# Reading a nanobody interface, mutation by mutation

The target was the bacterial molybdopterin synthase sulfur carrier subunit.

Target sequence: MQIRVKLMAALKEKSPERNVLSLPDGATIDDALAAMKVPGNFVHLVMINNQMERDRGRELAEDDELMVMPPVGAG

Starting nanobody (VHH), numbered sequentially rather than by an antibody scheme: EVQLVESGGGVVQPGGSLRLSCAASGFTSPILVMYWYRQAAGIERELIASILIDGSASLVDSVKGRFTISRDNSENTMYLQMNSLRAEDTGLYYCTALSEEELRRYNDEFPYWGQGTLVTVSS

Modelled complex:
Amino acid sequence: MQIRVKLMAALKEKSPERNVLSLPDGATIDDALAAMKVPGNFVHLVMINNQMERDRGRELAEDDELMVMPPVGAG
Amino acid sequence: EVQLVESGGGVVQPGGSLRLSCAASGFTSPILVMYWYRQAAGIERELIASILIDGSASLVDSVKGRFTISRDNSENTMYLQMNSLRAEDTGLYYCTALSEEELRRYNDEFPYWGQGTLVTVSS
């Protein structure tokens, strides 16, 4: 499956090509973060489809939009 | 129309305390994150603290243990409690905020800023 990603601030340099990430079916938010090599302590805000998401074990779906913002001072 | 209004600035002695407020209005979607910046004369604006809609906060090392950030979602108001103030904390303090809409459309540029509230720490 494919998702769209928007990594903010210092995380932008970890963005995949054209902001699209390919994942196995059933992949979670944590799986996406690991694939982009985003450390867990560099994650402050996570949005799925413009809604804040606190459960990083949530499964992603085809064409989900994932946005990640790091904490202050992380970049 | 979106507005951000800072208040609570003033003149204090070193070691003193101030509490700043930022009242936000005119946003059409939930404000997901609010920020405090400060700017001393001749220096670029410095990000010092952020707080999410769920209350999760982040502060830079230079103010950790002295400053506390909080927010009241019912009033769309953010606060910065500043304790143990030092001369280097002198500056103009600004707030900014991003709602769901702003986060989707903008990268690393804040479209809205308050006018700032001045904090002067002097003996």

All structures and effects on binding described here are computed predictions, not measurements, and they may be mistaken.

## The CDR2 loop

The first candidate carried S50F, in the binder's CDR2, and was predicted to be harmful relative to the starting design. It replaced a small hydroxyl side chain with a large aromatic ring, which needs more room and cannot offer the same hydrogen bonds. Neither version could be placed reliably on the target, so no particular contact explained the result. The starting design remained the current lead.

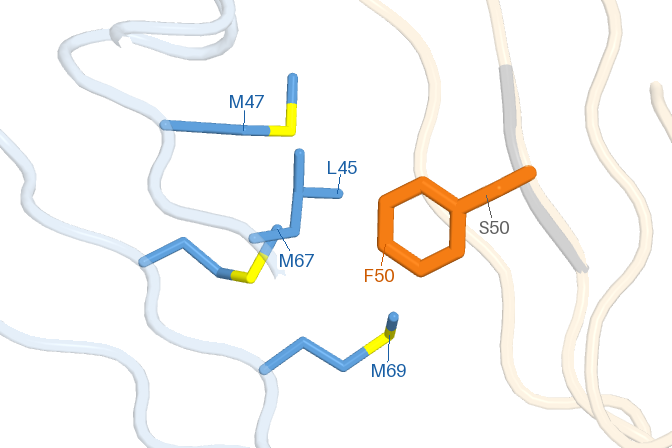
S50F is shown near target Leu45, Met47, Met67 and Met69, with the old binder laid onto the new pose, the old side chain in gray, the new one in orange and target residues in blue. Dashes in these pictures mark polar contacts in a single prediction; some don't hold up in repeat predictions, and the text doesn't count them.

Next came L52F+D54Y, both in CDR2, a pair predicted to be harmful. An aliphatic side chain and a negatively charged one each gave way to an aromatic ring, making the loop bulkier and more hydrophobic. Rings can bury a good deal of surface, but only where the partner has a matching shape. The binding geometry was uncertain before and after, and the loss could not be assigned to either mutation.

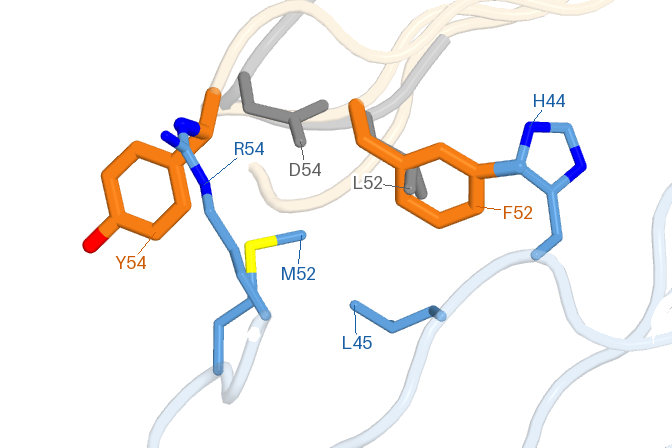
L52F+D54Y is shown with target His44, Leu45, Met52 and Arg54.

The prediction for S50V+S58N was harmful as well. One CDR2 serine became a branched, nonpolar valine, and the other a longer, still polar asparagine. There was again no dependable picture of the complex. Both candidates that had removed the hydroxyl of binder Ser50 had now fared worse, which hinted that serine suited the position, although here the mutation at binder position 58 could equally have been responsible.

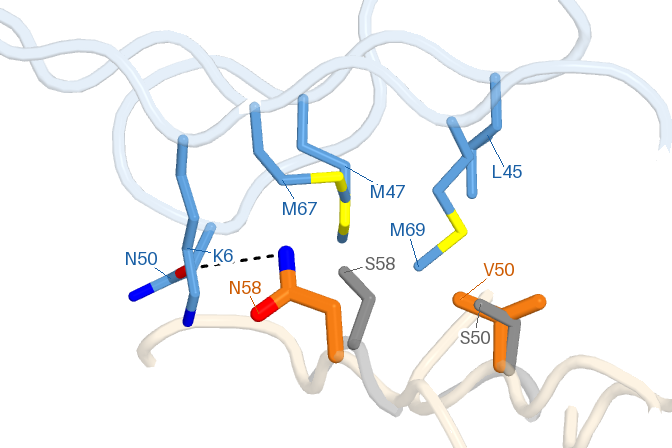
S50V+S58N is shown near target Lys6, Leu45, Met47, Asn50, Met67 and Met69, with the old binder laid onto the new pose.

L52D+D108V, which paired a CDR2 mutation with one in CDR3, was predicted to be harmful. It kept the net charge but moved a carboxylate from one loop to the other, while hydrophobic character moved the opposite way. Such an exchange can matter because each side chain has to suit its own surroundings. With the binder's position unresolved, the contacts offered no explanation, and neither mutation was kept.

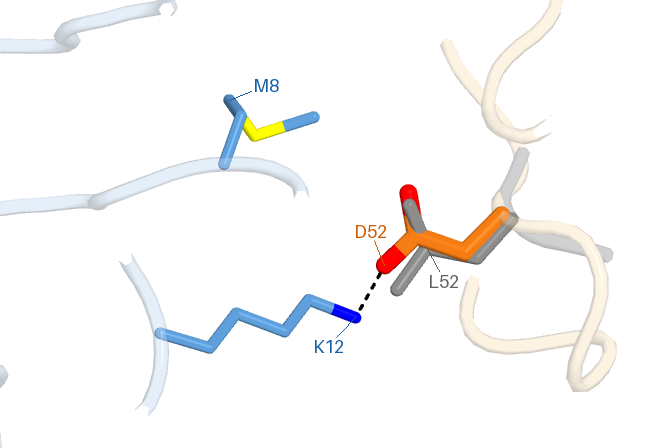
L52D is shown near target Met8 and Lys12, with the old binder superimposed on the new pose.

## CDR3 and the neighbouring loops

E100R, in CDR3, was predicted to be harmless, leaving the design about level with the current lead. Chemically this was a big step, from a negative carboxylate to a longer, positive guanidinium side chain. Neither residue gave a settled arrangement on the target. Reversing the charge at this position was apparently not enough to improve the design, and the mutation was left behind.

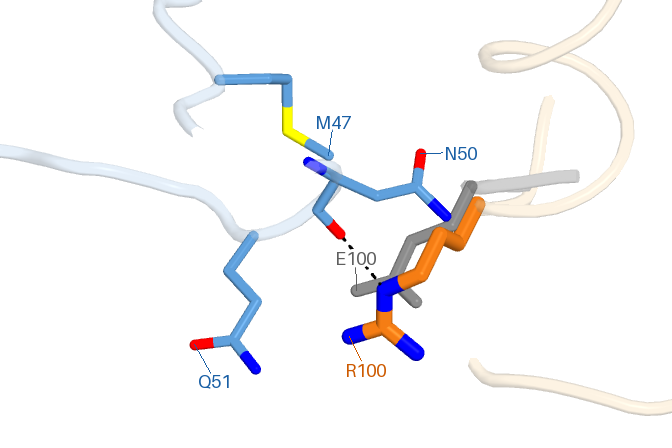
E100R is shown beside target Met47, Asn50 and Gln51.

The candidate with V33A+R104K drew a harmful prediction. Binder Val33, in CDR1, was trimmed to a methyl group, while binder Arg104, in CDR3, kept its positive charge but exchanged a flat guanidinium for a compact amine. Lost packing or altered hydrogen bonding could have mattered, but there were no trustworthy contacts to test either idea, and the mutations were not tried separately.

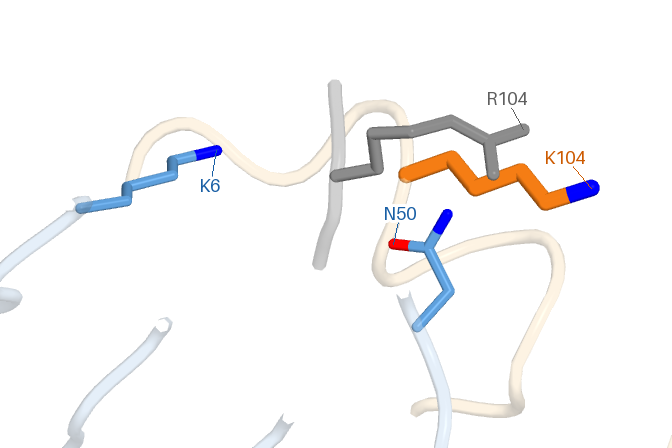
R104K is shown with target Lys6 and Asn50.

A57V, in CDR2, was predicted to make little difference. The starting design had no reliable placement for comparison, but in this candidate binder Val57 could be seen grazing target His44. Such a glancing contact would bury little of the added hydrophobic surface, which may be why it brought no clear benefit. The current lead kept its alanine.

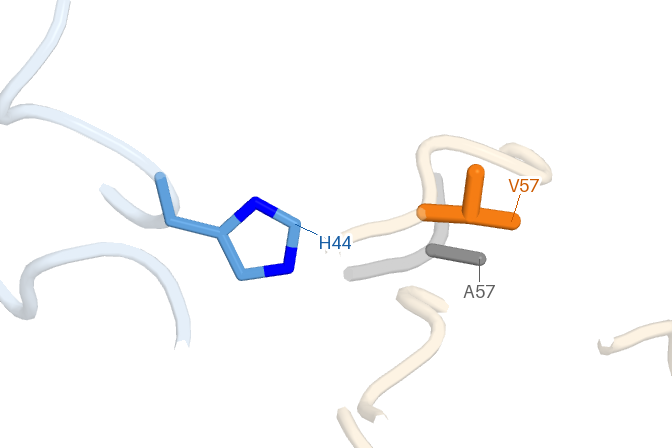
A57V is shown next to target His44.

In CDR3, N107D came out as harmless in the prediction, with no real gain. Asparagine and aspartate have nearly the same size and shape, so the main change was an added negative charge. The design seemed to tolerate it, although the docking of both versions was too uncertain to show why. The starting design was still the current lead.

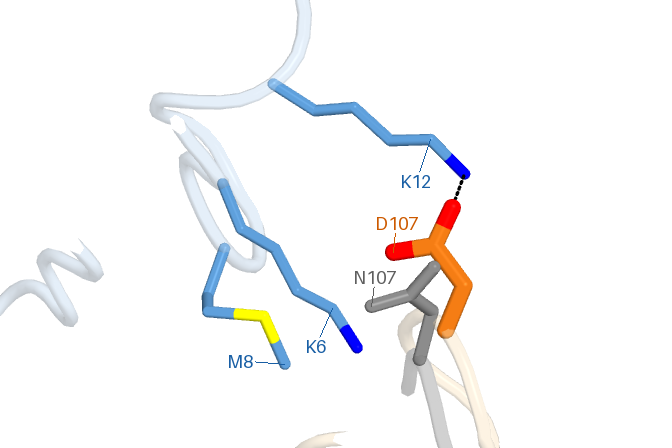
N107D is shown with target Lys6, Met8 and Lys12.

E100Q was predicted to be very helpful. Where the Glu100 binder had no well-defined position, this candidate had a clear one, with CDR3 against the target loop containing Asn50. The backbone of binder Gln100 hydrogen-bonded to target Asn50, and its side chain hydrogen-bonded to the backbone of that same residue.

Glutamine has about the reach of glutamate, but it is neutral and can donate hydrogen bonds as well as accept them. Arginine had also removed the negative charge, without benefit, so the likely advantage was a neutral amide of suitable length to meet the target's backbone. E100Q was carried forward in the new current lead.

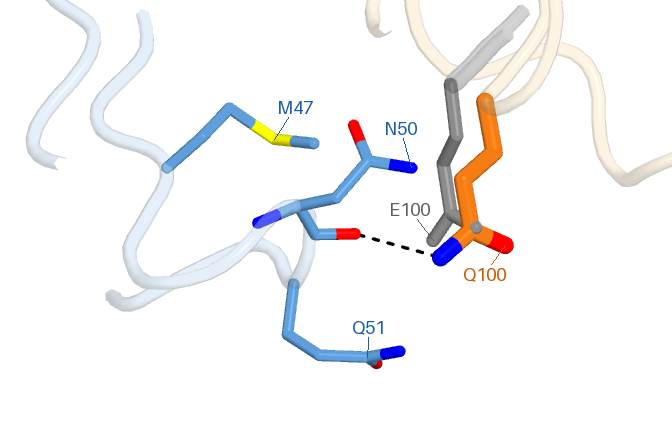
E100Q is shown beside target Met47, Asn50 and Gln51.

## Around the target's methionines

Made on the E100Q design, Y106M was predicted to be very harmful. Binder Tyr106, in CDR3, had rested against Met8, Met67 and Met69 on the target's strands, while its backbone hydrogen-bonded to target Lys6. With methionine in its place, the complex no longer had a reliable geometry. Flexible, sulfur-containing side chains mould well around an aromatic ring, and another methionine probably could not give this patch the same broad, rigid surface.

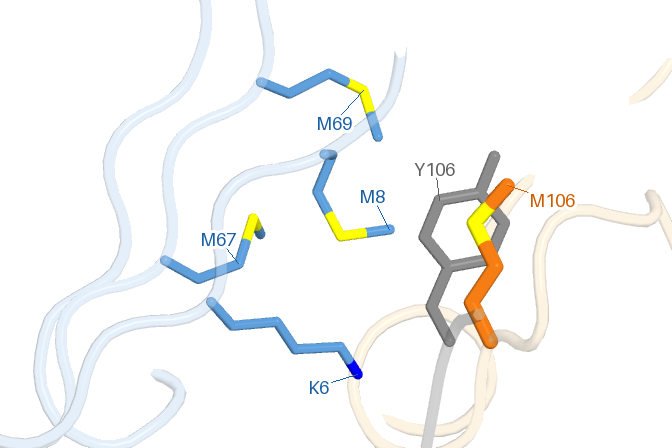
Y106M is shown among target Lys6, Met8, Met67 and Met69.

I53M, in CDR2, also received a strongly harmful prediction. Binder Ile53 had only brushed target Met52, yet after the mutation the binder could not be placed with confidence. That slight contact did not explain so large an effect. One possibility was that the branched isoleucine helped to hold CDR2 in shape, since a residue can support an interface by positioning its neighbours.

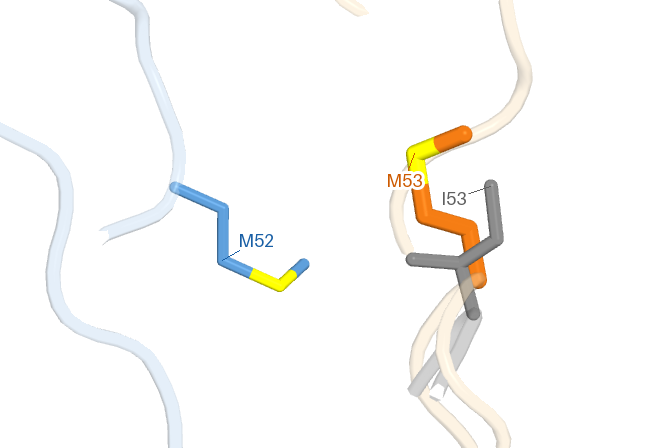
I53M is shown near target Met52.

S56G+Y106F, spanning CDR2 and CDR3, was predicted to be helpful. The contacts at both positions were essentially unchanged. Binder Gly56 lay at the fringe of target His44, as the serine had, and binder Phe106 kept the backbone hydrogen bond to target Lys6 and the packing against target Met8, Met67 and Met69.

The reason for the gain therefore had to be inferred. Phenylalanine retains the ring while shedding a hydroxyl that may be of little use among methionines, and glycine allows backbone angles that could relax a loop. Neither mutation was tried alone, so neither could take the credit. Both joined E100Q in the current lead.

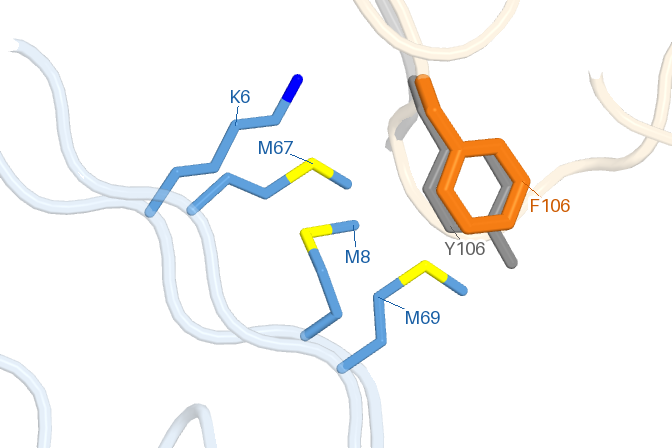
Y106F is shown among target Lys6, Met8, Met67 and Met69.

The next candidate, I53L, was predicted to be harmful. The light touch between binder Ile53 and target Met52 disappeared, and Leu53 found no lasting contact of its own. Leucine has the same atoms as isoleucine but branches one carbon farther from the backbone. With methionine and leucine both disfavored, hydrophobicity alone seemed insufficient here, and branching close to the backbone may have been what the loop needed.

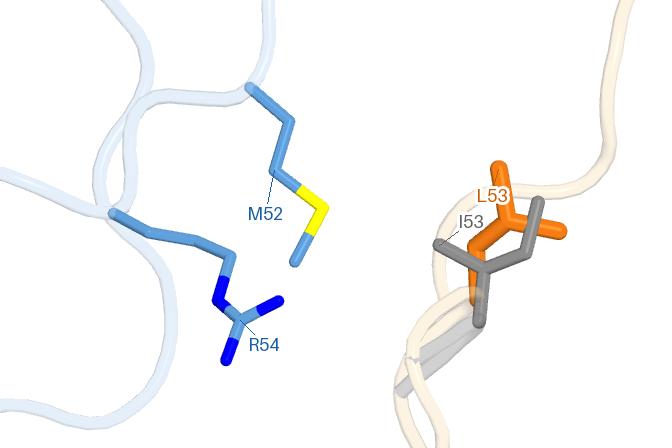
I53L is shown with target Met52 and Arg54.

For the CDR3 pair L98M+F106L, the predicted effect was severely harmful. Binder Leu98 had made marginal contact with target Met69, whereas Met98 made no consistent contact. Binder Leu106 leaned on target Lys6 but had neither the backbone hydrogen bond nor the methionine packing of Phe106.

The disturbance spread along the loop. Binder Gln100 lost the hydrogen bond from its backbone to target Asn50, and binder Leu103 came away from target Leu45 and Met47. Taken with Y106M, this suggested that a ring at binder position 106 helped to seat much of CDR3, although L98M may have shared in the damage.

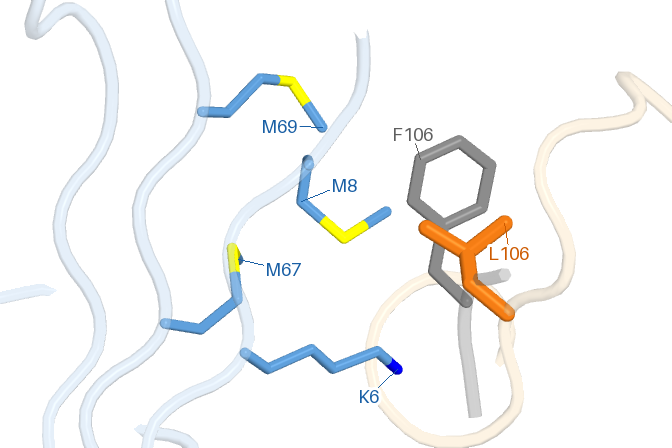
F106L is shown among target Lys6, Met8, Met67 and Met69.

## The surface around target His44 and Leu45

A57V was tried again, now on the lead carrying E100Q+S56G+Y106F, and was predicted to be harmless but no improvement. Alanine and valine each just skimmed target His44. The same neutral outcome in two backgrounds suggested that binder position 57 had room for a slightly larger side chain but little for it to grip. Alanine stayed.

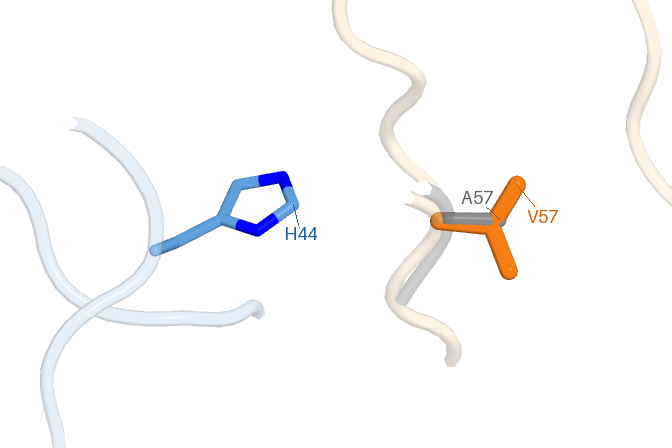
A57V is shown alongside target His44.

L52A+S58L, both in CDR2, was predicted to be very harmful. Binder Leu52 had nestled against target His44, Leu45 and Met52. Binder Ser58 had fitted against target His44 and Pro71 while hydrogen-bonding to the backbone of target Val72. With both replaced, no dependable binding arrangement remained.

Each mutation had a plausible cost. Alanine is probably too short to cover the surface that leucine had reached, and a leucine side chain is bulkier than serine and cannot form its hydrogen bond. This candidate could not show which cost was greater.

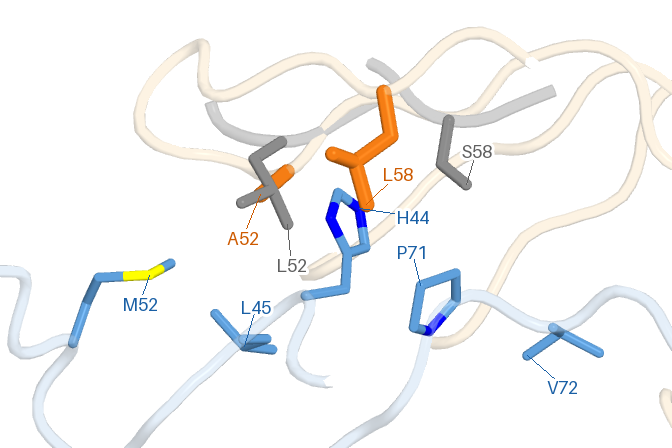
L52A+S58L is shown with target His44, Leu45, Met52, Pro71 and Val72.

The prediction for L32I+R105E was helpful. In CDR1, binder Leu32 had lain against target Met47, and Ile32 instead met target Leu45, another part of the same hydrophobic strand surface. In CDR3, binder position 105 made only slight contact with target Lys6, whether it held arginine or glutamate.

Isoleucine may have fitted the strand better, and swapping a positive charge for a negative one near a lysine may have eased repulsion, although no salt bridge appeared between them. The two contributions could not be separated. Both mutations were carried forward in the current lead.

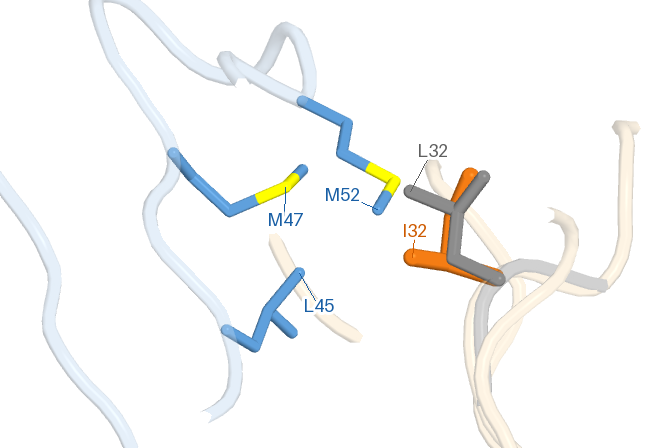
L32I is shown with target Leu45, Met47 and Met52.

S50I, in CDR2, was predicted to be harmful. Binder Ser50 had hydrogen-bonded to target His44, and Ile50 replaced that bond with packing against target His44 and Val72. Contacts in CDR3 changed too. Binder Leu103 gained a backbone hydrogen bond to target Lys6 but lost its hold on target Leu45 and Met47, and the backbone of binder Arg104 no longer bonded to target Asn50.

The larger side chain may have nudged the whole binder, gaining local packing at the expense of contacts elsewhere. This agreed with the earlier phenylalanine and valine candidates in pointing to a small, polar residue at binder position 50.

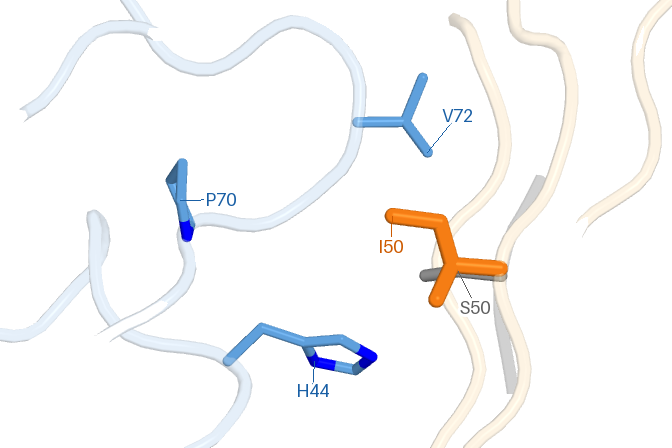
S50I is shown near target His44, Pro70 and Val72.

With S58W, also in CDR2, the predicted effect was harmful. Binder Trp58 still lay against target Pro71, but it lacked the serine's contact with target His44 and its hydrogen bond to the backbone of target Val72. The binder's framework residue Val60 also lost its packing on Val72. The bulky indole probably kept this target loop from approaching as closely as serine had allowed. All three candidates that replaced Ser58 had fared worse, and this one isolated the position. The current lead was unchanged.

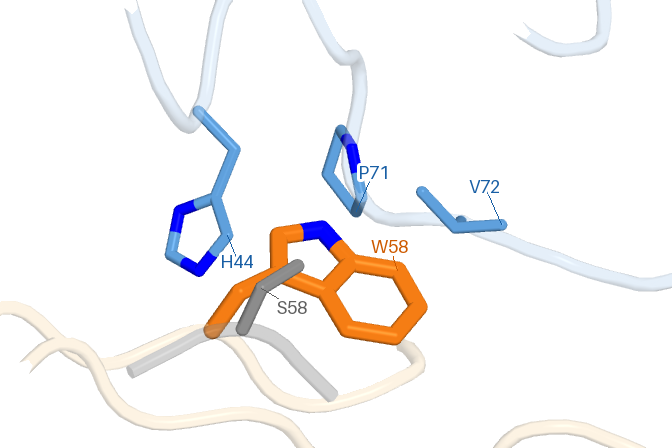
S58W is shown with target His44, Pro71 and Val72.

## The whole interface

The best design of the series carried L32I+S56G+E100Q+R105E+Y106F. It was predicted to be far better than the starting nanobody, and its interface was modelled with confidence.

Final sequence: EVQLVESGGGVVQPGGSLRLSCAASGFTSPIIVMYWYRQAAGIERELIASILIDGGASLVDSVKGRFTISRDNSENTMYLQMNSLRAEDTGLYYCTALSQEELREFNDEFPYWGQGTLVTVSS

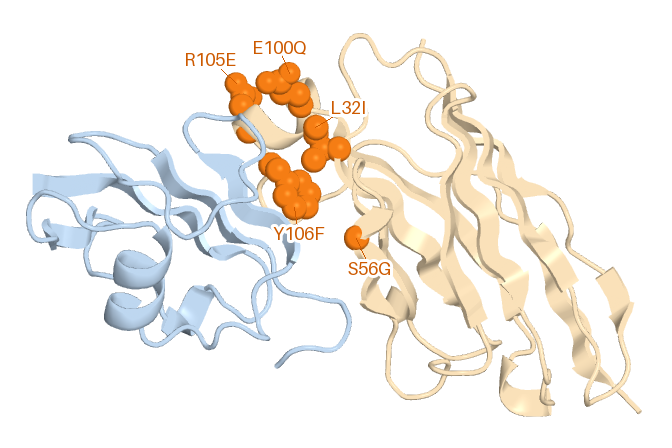
The final complex is shown with the target in pale blue, the binder in pale orange and the side chains that differ from the start as orange spheres.

In CDR3, the predictions favored a neutral amide at binder position 100, where Gln100 hydrogen-bonded with target Asn50, and an aromatic ring at position 106, where Phe106 finally rested on target Met8 and Met69 and bonded through its backbone to target Lys6. Between them, binder Leu103 covered target Leu45, Met47 and Met67, and binder Arg104 engaged target Asn50. Binder Asp108 touched target Met8, hydrogen-bonded to the backbone of target Ala9 and formed a salt bridge with target Lys12. The case for Leu103, Arg104 and Asp108 rested mainly on the modelled structure, since none was mutated alone.

In CDR2, the predictions favored small hydroxyl side chains at binder positions 50 and 58, hydrogen-bonding to target His44 and the backbone of target Val72 respectively, and isoleucine at position 53 despite its scant contact. The best design also kept hydrophobic Leu52 against target His44, Leu45 and Met52, and acidic Asp54 in a salt bridge with target Arg54, while the backbone of its Gly56 bonded to target His44. Aliphatic side chains completed the surface, with binder Ile32 on target Leu45 and the framework residues Leu47 and Val60 on target Val72.

The predictions argued against bulk in place of binder Ser50 or Ser58, loss of the ring at position 106, and even similar hydrophobic substitutes for Ile53, and neither charged residue tried at position 100 offered the benefit of glutamine. Overall, they favored a binder that laid aromatic and aliphatic side chains on the target's methionine-rich strands and met the backbone of its loops with polar side chains of just the reach needed.